The site on this HTH domain-containing protein from an Altiarchaeales archaeon is crowded with lysines and arginines. A binder has to accommodate all that positive charge while finding something to grip on long, flexible side chains. Every structure and binding outcome here is computed, and none is measured.

The target sequence: MKSELSPIDNAIVKTIKDARRPISTYKLAKETKLSWSTVNSHCYKLKSFGILDMMSKRTPFGQKKMLWSVVKRR

The starting antibody Fv: VH: QVQLVQSGAEVKKPGASVKVSCKASGYTFTDYFMNWVRQAPGQGLEWMGWIYPDIGRTNYAQKVQGRVTMTADTSTSTAYMDLRSLRSDDTAVYYCARETRTSSPDDYGYRFVWGQGTTVTVSS VL: DIVMTQTPLSLSVTPGQPASISCKSSQSLLDSDGFTYLYWYLQKPGQPPQLLIYEASNRASGVPDRFSGSGSGTDFTLKISRVEAEDVGIYYCMQDLDDRYTFGQGTKVEIK

Predicted starting complex, target first:
Amino acid sequence: MKSELSPIDNAIVKTIKDARRPISTYKLAKETKLSWSTVNSHCYKLKSFGILDMMSKRTPFGQKKMLWSVVKRR
Amino acid sequence: QVQLVQSGAEVKKPGASVKVSCKASGYTFTDYFMNWVRQAPGQGLEWMGWIYPDIGRTNYAQKVQGRVTMTADTSTSTAYMDLRSLRSDDTAVYYCARETRTSSPDDYGYRFVWGQGTTVTVSS
Amino acid sequence: DIVMTQTPLSLSVTPGQPASISCKSSQSLLDSDGFTYLYWYLQKPGQPPQLLIYEASNRASGVPDRFSGSGSGTDFTLKISRVEAEDVGIYYCMQDLDDRYTFGQGTKVEIK
Repeated sequence: MKSELSPIDNAIVKTIKDARRPISTYKLAKETKLSWSTVNSHCYKLKSFGILDMMSKRTPFGQKKMLWSVVKRR
Repeated sequence: QVQLVQSGAEVKKPGASVKVSCKASGYTFTDYFMNWVRQAPGQGLEWMGWIYPDIGRTNYAQKVQGRVTMTADTSTSTAYMDLRSLRSDDTAVYYCARETRTSSPDDYGYRFVWGQGTTVTVSS
Repeated sequence: DIVMTQTPLSLSVTPGQPASISCKSSQSLLDSDGFTYLYWYLQKPGQPPQLLIYEASNRASGVPDRFSGSGSGTDFTLKISRVEAEDVGIYYCMQDLDDRYTFGQGTKVEIK
């Protein structure tokens, strides 16, 4: 099936692409003015399409956070 | 291997301009932010700005805002830093520095690959 | 721009003794994502700066465990538990909270 990027998908990708560093689901929701759950579901869809990459980091208090970036070529 | 090769030393008079080049190789030039950092003799490091070559977006340090223009030529994988209205306190070694950003959890990309430096001397 | 203030600016240490370097930022470096965007670099003589500590307290890969970073908000400390001859150089704190790097003035560490 051809990938069909919604306006929401495009806003998310643009926000991540323009960020200098990987961006959390929470911050992405704030920047796009979308709910956390909406952003989360769209990010996983975009990851399945090979458009986004996902990584995790731990905060100093041990909380594991998922961070999003655009897939980069080597 | 990632390499950043900068243009040669420059001697300028106050009020002139200088344009320093930084030719990148060994990686996808448009995928990484390129920084410019200078170091005056006997002084510490001073960040001047960055460019994101993919879209030409820039961000400049407040101290040089209005006097600096950073550009990138994606066809030659070369970044440029143009500093205008030179003053004697602009005498420094100017470095380009690429962020080493990876998806690995090891260091999250704050290791830099540095160019060899370009000495700019501004004297009357 | 966020101002980074290091103290001391120069430090002369007997080999094997501890060293401590302070860095203060003009505003909190804790972002809403829960990370603190404070970094420590060492510039050895004739070399480019190399990363020691990322996100205030994490040692970069390959950095000896005698280096440690601590602090939060606006006050940060780099400690070297036992200074060795290879540790000489200029130490910088650096922030990246606002996509506009700023460095501290640098702390020159010498062996006495």

Binder residues carry HC or LC for heavy or light chain, and unprefixed residues are the target's. Numbering is sequential along each chain. In the starting model, HC Glu99, LC Asp96 and LC Asp99 form salt bridges with Arg20, while HC Phe33, HC Trp50 and LC Tyr101 lie against it. Other binder carboxylates meet Lys17, Arg21, Lys27 and Lys57. The starting Fv is the first running best.

With HC F33I+D54E+Y108D and LC S32I in place, the binder is predicted to bind about as well as before. HC Ile33 still touches Arg20, HC Glu54 pairs with Lys72 instead of Lys17, and LC Ile32 settles against Lys30. HC Asp108 gives up the tyrosine's contacts with Met55 and Lys57. Gains and losses may cancel, and the running best stands.

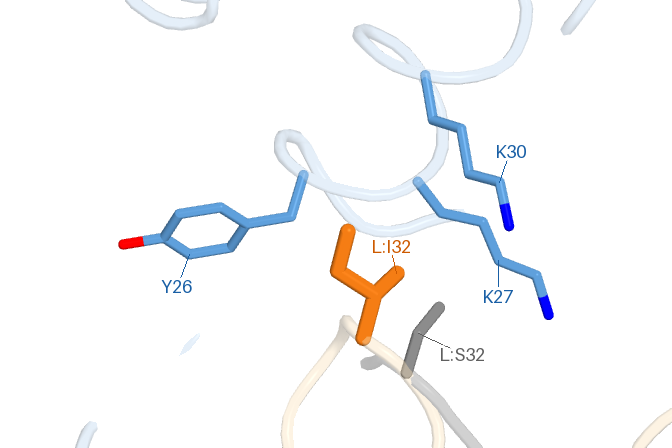
LC S32I near Tyr26, Lys27 and Lys30, with the old side chain gray, the new one orange and target residues blue. Here and below, any dashes link polar atoms that lie close in one sampled model; the text follows the consensus of the predictions, so the two can differ.

With HC T28I+D54N and LC D33L introduced, predicted affinity falls. HC Thr28 only grazed the target, but HC Asp54 paired with Lys17 and LC Asp33 made a backbone hydrogen bond to Lys65. The variant cannot be placed reliably, so its contacts are unknown. Removing two carboxylates opposite a basic surface is a likely cost.

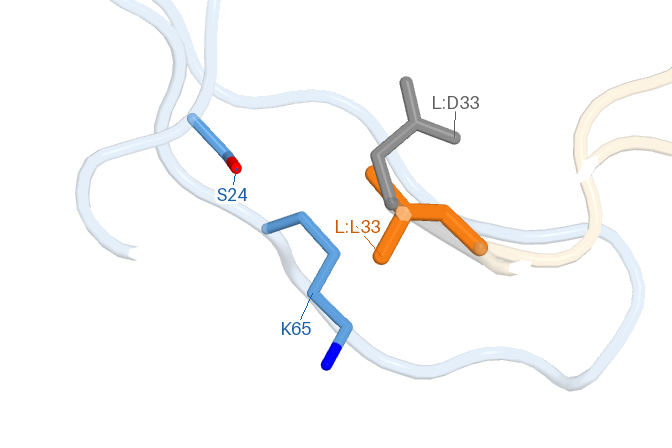
LC D33L with Ser24 and Lys65.

The combination of HC S103R and LC S32Q+D96I seems to leave predicted binding unchanged, and is not kept. LC Ile96 loses the salt bridge to Arg20 but retains the backbone hydrogen bond to Arg21. HC Arg103 finds Asp53, and LC Gln32 rests on Tyr26. The LC Asp96 charge appears dispensable here, though the new contacts may be compensating.

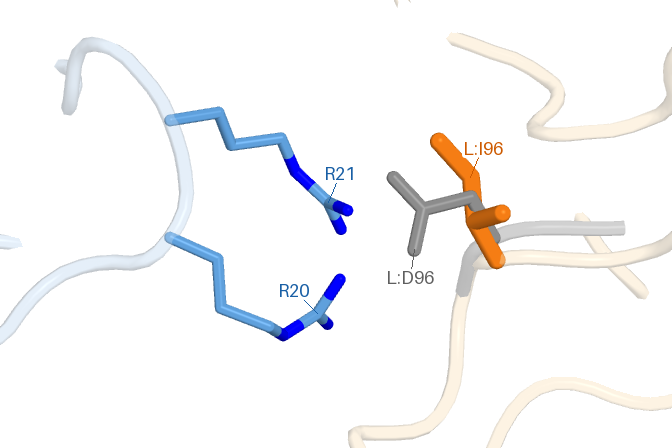
LC D96I beside Arg20 and Arg21.

The LC E55Y+D96N+L97A variant is predicted to bind far less tightly than the running best, and has no dependable pose. It removes the salt bridges from LC Glu55 to Lys57 and from LC Asp96 to Arg20, and trims a leucine at the edge of Arg21. Since LC 96 has just tolerated losing its charge, I suspect LC Glu55 or the combined loss.

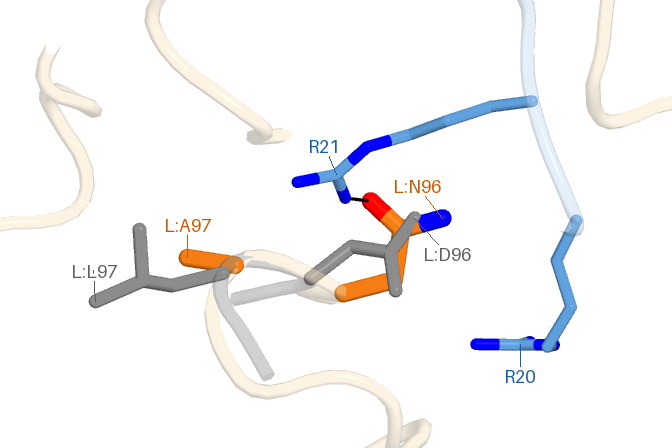
LC D96N+L97A with Arg20 and Arg21.

Carrying HC Y52F+R101S and LC D31S, the binder is predicted to bind worse, and its placement is uncertain. HC Tyr52 only brushed Lys17. HC Arg101 sat close to the like charge of Arg20, but also hydrogen-bonded to its backbone and leaned on Arg21. LC Asp31 bridged to Arg21 and Lys27. Two short serines probably surrender more than any relief of repulsion returns.

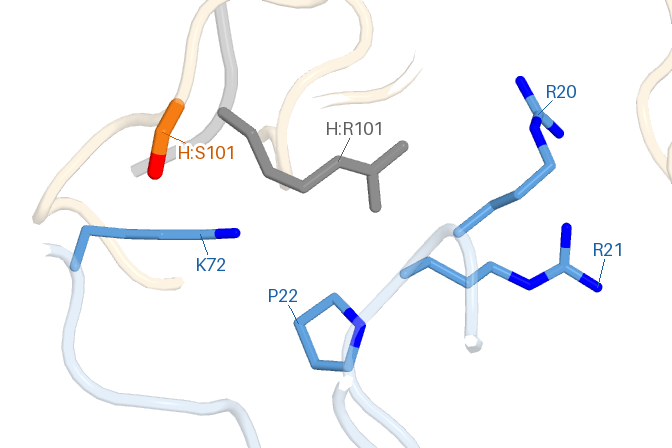
HC R101S among Arg20, Arg21, Pro22 and Lys72.

After HC Y52K and LC G34R, computed affinity holds steady. HC Lys52 is as marginal to Lys17 as the tyrosine was. LC Arg34 adds a hydrogen bond to Gln63, while LC Asp31 loses its bridge to Arg21. These peripheral positions seem to tolerate positive charge, but the running best is unchanged.

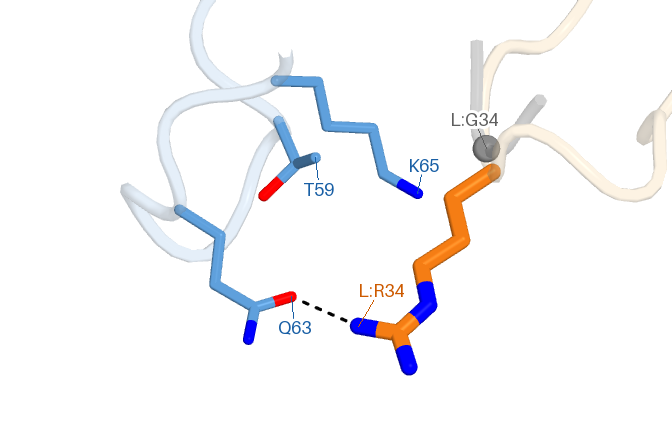
LC G34R near Thr59, Gln63 and Lys65.

The HC D31Y+F33W+W50D+R101I change seems to hurt predicted binding badly, leaving no trustworthy model of the complex. HC Phe33, HC Trp50 and HC Arg101 all bordered Arg20, and HC Asp31 touched Lys72. Enlarging one ring while swapping another for a small carboxylate probably deforms the pocket around Arg20, though no single substitution can be blamed.

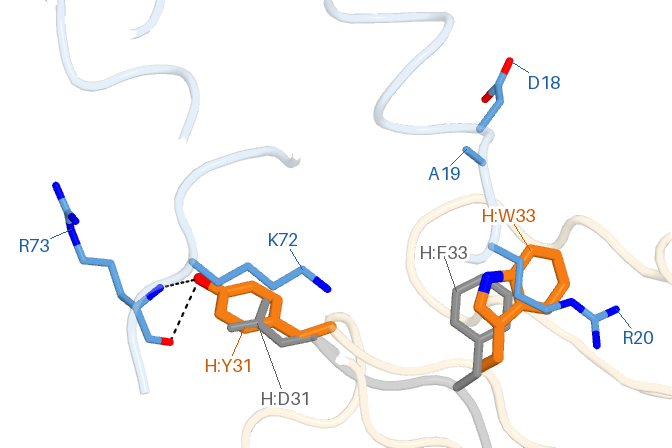
HC D31Y+F33W with Asp18, Ala19, Arg20, Lys72 and Arg73.

The design with HC R101Y and LC Y37F+L97D is predicted to bind more tightly and becomes the running best. HC Tyr101 lies against Lys72, giving up the hydrogen bond to the Arg20 backbone but ending the close approach of like charges. LC Phe37 keeps the contact with Arg21, and LC Asp97 has no stable partner. Nearby, LC Asp33 gains a hydrogen bond to Ser24 and a salt bridge to Lys65. Less repulsion may help, but cannot be the whole explanation, since the poorer designs with serine or isoleucine at HC 101 also removed that charge.

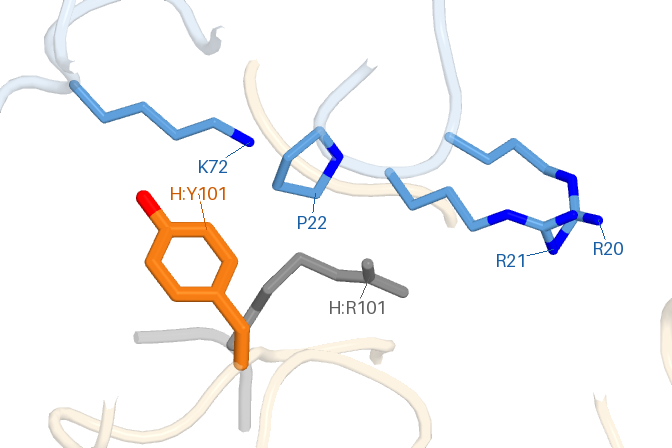
HC R101Y with Arg20, Arg21, Pro22 and Lys72.

With HC R57H and LC G34E added, the binder is expected to bind much worse, and no convincing pose emerges. HC Arg57 donated a hydrogen bond to the Asp18 backbone, which a shorter histidine may not reach. LC Gly34 skimmed Thr59 and Pro60. Arginine was tolerated there earlier, so bulk alone is an unlikely explanation.

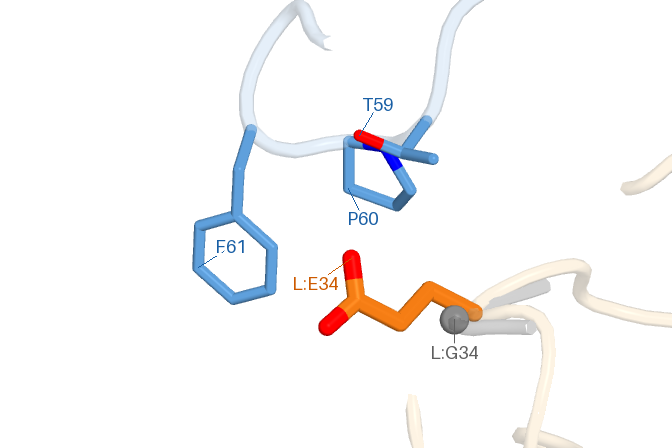
LC G34E beside Thr59, Pro60 and Phe61.

With HC Y101L+Y110D and LC Y54A introduced, expected affinity stays level, and the design is set aside. HC Leu101 keeps the contact with Lys72, suggesting that a ring is not essential there. HC Tyr110 only grazed Arg21, LC Tyr54 had no lasting contact, and neither replacement engages the target.

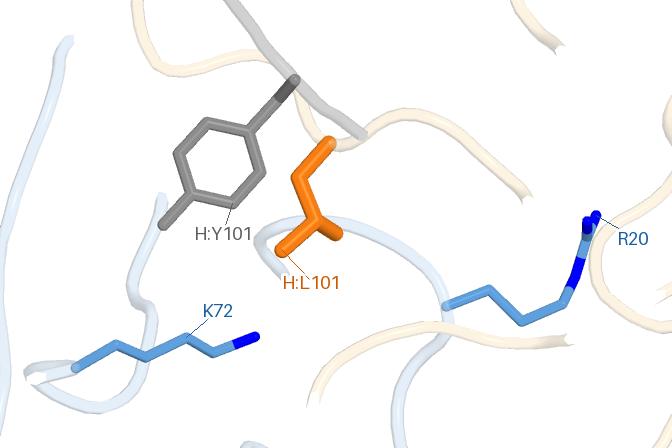
HC Y101L with Arg20 and Lys72.

Combining HC Y32L+F33L+R57I with LC Y54K seems to do severe harm to predicted binding, and the pose is unresolved. The rings of HC Tyr32 and HC Phe33 lay against Lys72 and Arg20, and isoleucine cannot supply the side-chain hydrogen bond from HC Arg57 to Asp18. LC Lys54 also adds positive charge. Isoleucine was tolerated at HC 33, whereas this is another large drop involving HC Arg57.

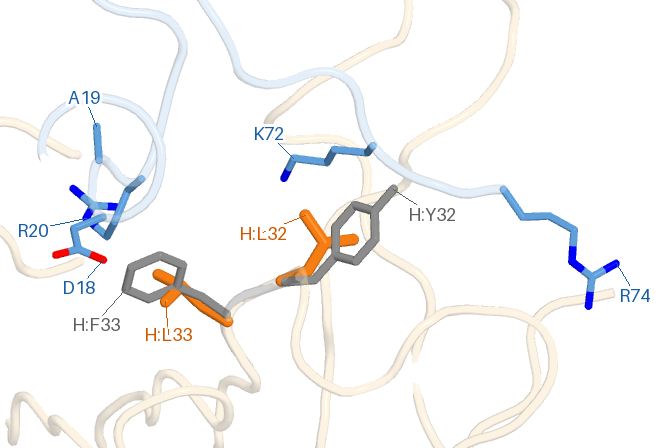
HC Y32L+F33L laid onto the earlier design's pose, with Asp18, Ala19, Arg20, Lys72 and Arg74.

The LC S32Y+D33S+Y54G variant is expected to bind far more weakly than the running best, and cannot be positioned with confidence. LC Asp33 was hydrogen-bonded to Ser24 and paired with Lys27 and Lys65, and serine cannot replace those salt bridges. That is the likeliest cost, since LC 32 and LC 54 made little or no contact and have accepted other residues.

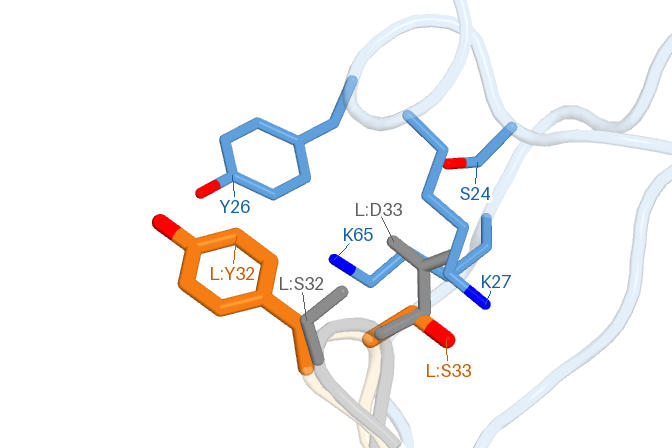
LC S32Y+D33S superposed on the earlier design's pose, with Ser24, Tyr26, Lys27 and Lys65.

With HC G26E+D31S+W50I+D54Y in place, the binder is predicted to bind far worse, again without a reliable pose. HC Gly26 was peripheral, near Arg74. The other substitutions remove the HC Trp50 ring from Arg20, the HC Asp54 bridge to Lys17, and the HC Asp31 charge near Lys72. Both designs that replace HC Trp50 also replace HC Asp31, so their effects cannot be separated.

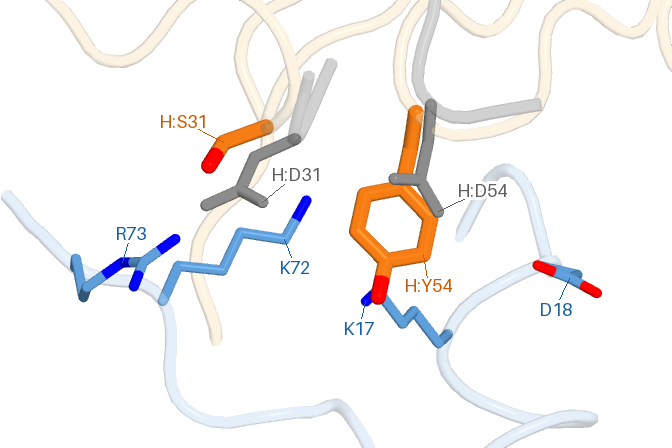
HC D31S+D54Y overlaid on the earlier design's pose, with Lys17, Asp18, Lys72 and Arg73.

On introducing HC F33H+Y52N, predicted affinity rises, giving a new running best. HC His33 keeps a ring against Arg20 and adds a hydrogen bond to the Asp18 backbone. HC Asn52 hydrogen-bonds to the Asp18 side chain, where the tyrosine had reached the Lys17 backbone. HC Arg57 switches to a salt bridge with Asp18, while HC Asp54 lets go of Lys17. The pair appears to build a polar network around an acidic residue in this basic site.

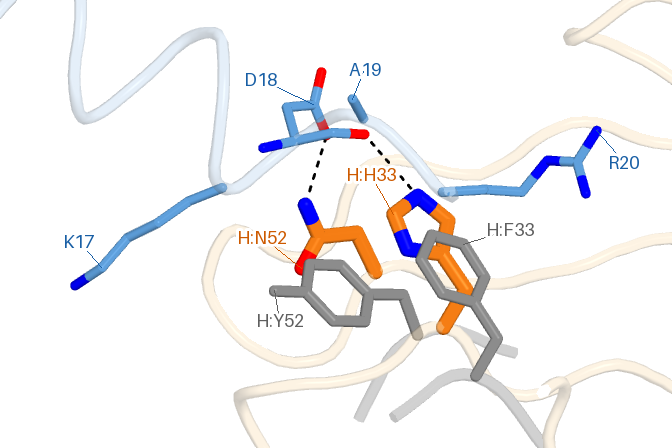
HC F33H+Y52N with Lys17, Asp18, Ala19 and Arg20.

The HC I55S+D107G+F112M change seems to help predicted binding and is carried forward. HC Ser55 only skirts Asp18, as the isoleucine did, and the other two positions make no lasting contact before or after. LC Asp98 gains hydrogen bonds with Arg20, while HC Tyr108 leaves Met55 and Lys57. The contacts do not really explain this gain, which may come from loop shape.

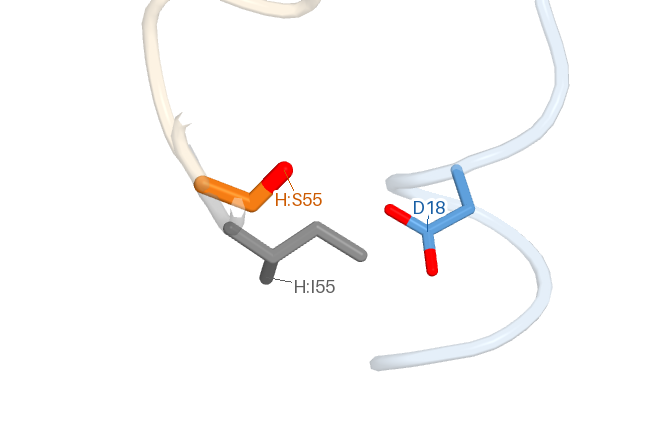
HC I55S next to Asp18.

The variant with HC T100S+R111T and LC A56V+Y101F is predicted to bind more tightly than the running best, and replaces it. Only LC 101 touches the target, its phenylalanine staying against Arg20 without the tyrosine's hydrogen bond. Elsewhere, HC Ser103 and HC Tyr108 close on Met55, although HC Arg57 approaches the like charge of Lys14. Removing HC Arg111 may ease repulsion from the basic surface, but that effect is not isolated.

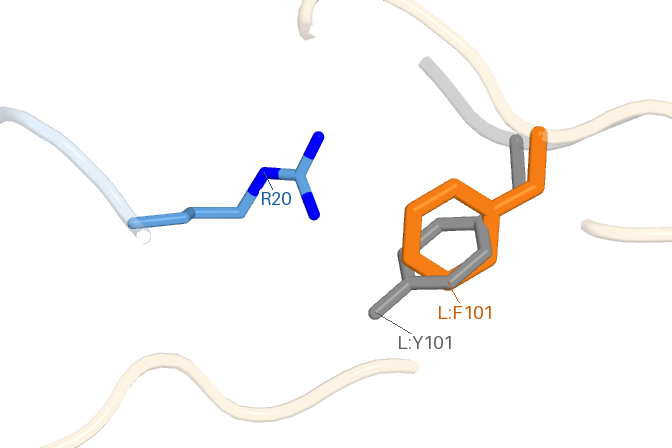
LC Y101F against Arg20.

With HC Y108D and LC F35Y+F37Y in place, the binder is expected to bind worse. HC Asp108 still touches Lys57 but forms no salt bridge, and loses the tyrosine's hydrogen bond to it and its contact with Met55. LC Tyr35 adds a hydrogen bond to the Lys57 backbone, and LC Tyr37 stays against Arg21. HC Tyr101 also loses contact with Arg20. Lost packing may outweigh the new bond, though HC Y108D was tolerated in an earlier combination.

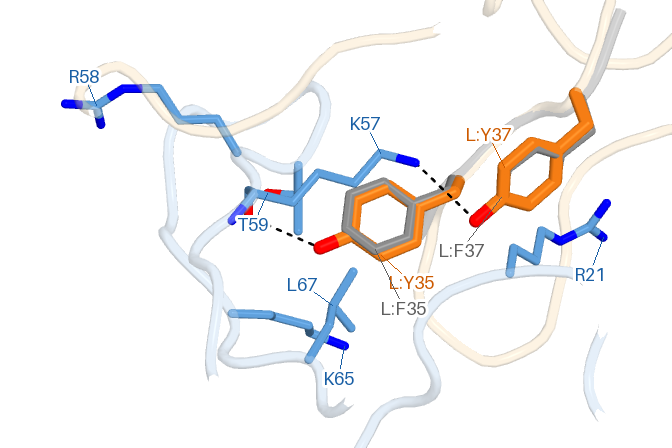
LC F35Y+F37Y with Arg21, Lys57, Arg58, Thr59, Lys65 and Leu67.

The best design overall therefore carries HC F33H+Y52N+I55S+T100S+R101Y+D107G+R111T+F112M and LC Y37F+A56V+L97D+Y101F. It is predicted to bind far better than the start, with a confidently modelled interface.

Its sequence: VH: QVQLVQSGAEVKKPGASVKVSCKASGYTFTDYHMNWVRQAPGQGLEWMGWINPDSGRTNYAQKVQGRVTMTADTSTSTAYMDLRSLRSDDTAVYYCARESYTSSPDGYGYTMVWGQGTTVTVSS VL: DIVMTQTPLSLSVTPGQPASISCKSSQSLLDSDGFTFLYWYLQKPGQPPQLLIYEVSNRASGVPDRFSGSGSGTDFTLKISRVEAEDVGIYYCMQDDDDRFTFGQGTKVEIK

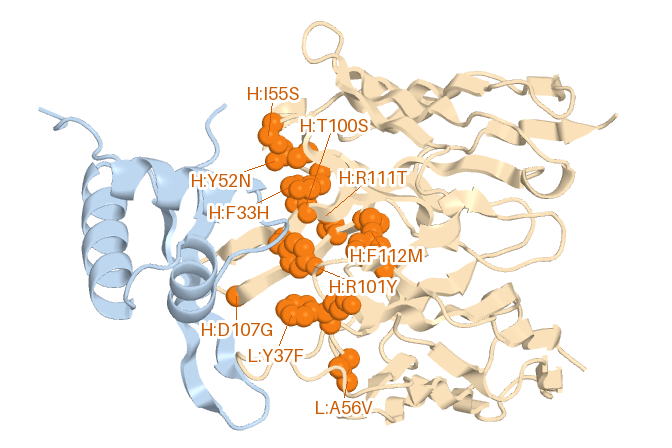
The whole final complex, target pale blue and binder pale orange, with side chains that differ from the start as orange spheres.

The predictions favor enclosing Arg20 with both rings and carboxylates: HC His33, HC Trp50, HC Tyr101 and LC Phe101 around its side chain, and HC Glu99 and LC Asp96 for its charge. LC Asp96 also pairs with Arg21, which rests against LC Phe37. At Asp18 they favor hydrogen-bond donors, namely HC His33, HC Asn52 and HC Arg57. On the flanks, they favor LC Asp31 and LC Asp33 facing Lys27, LC Glu55 facing Lys57, and HC Asp31 and HC Tyr32 beside Lys72. Aromatic residues at LC 35 and HC 108 cover the strand around Met55 and Lys57.

They disfavor designs that replace HC Trp50, HC Arg57, HC Asp31 or LC Asp33, or that strip several paired carboxylates at once, although all of this evidence comes from combined substitutions. Simply adding acid is no dependable route to better predicted binding. The models favor charges that meet a specific partner, with enough nonpolar surface beside them to support the target's long side chains.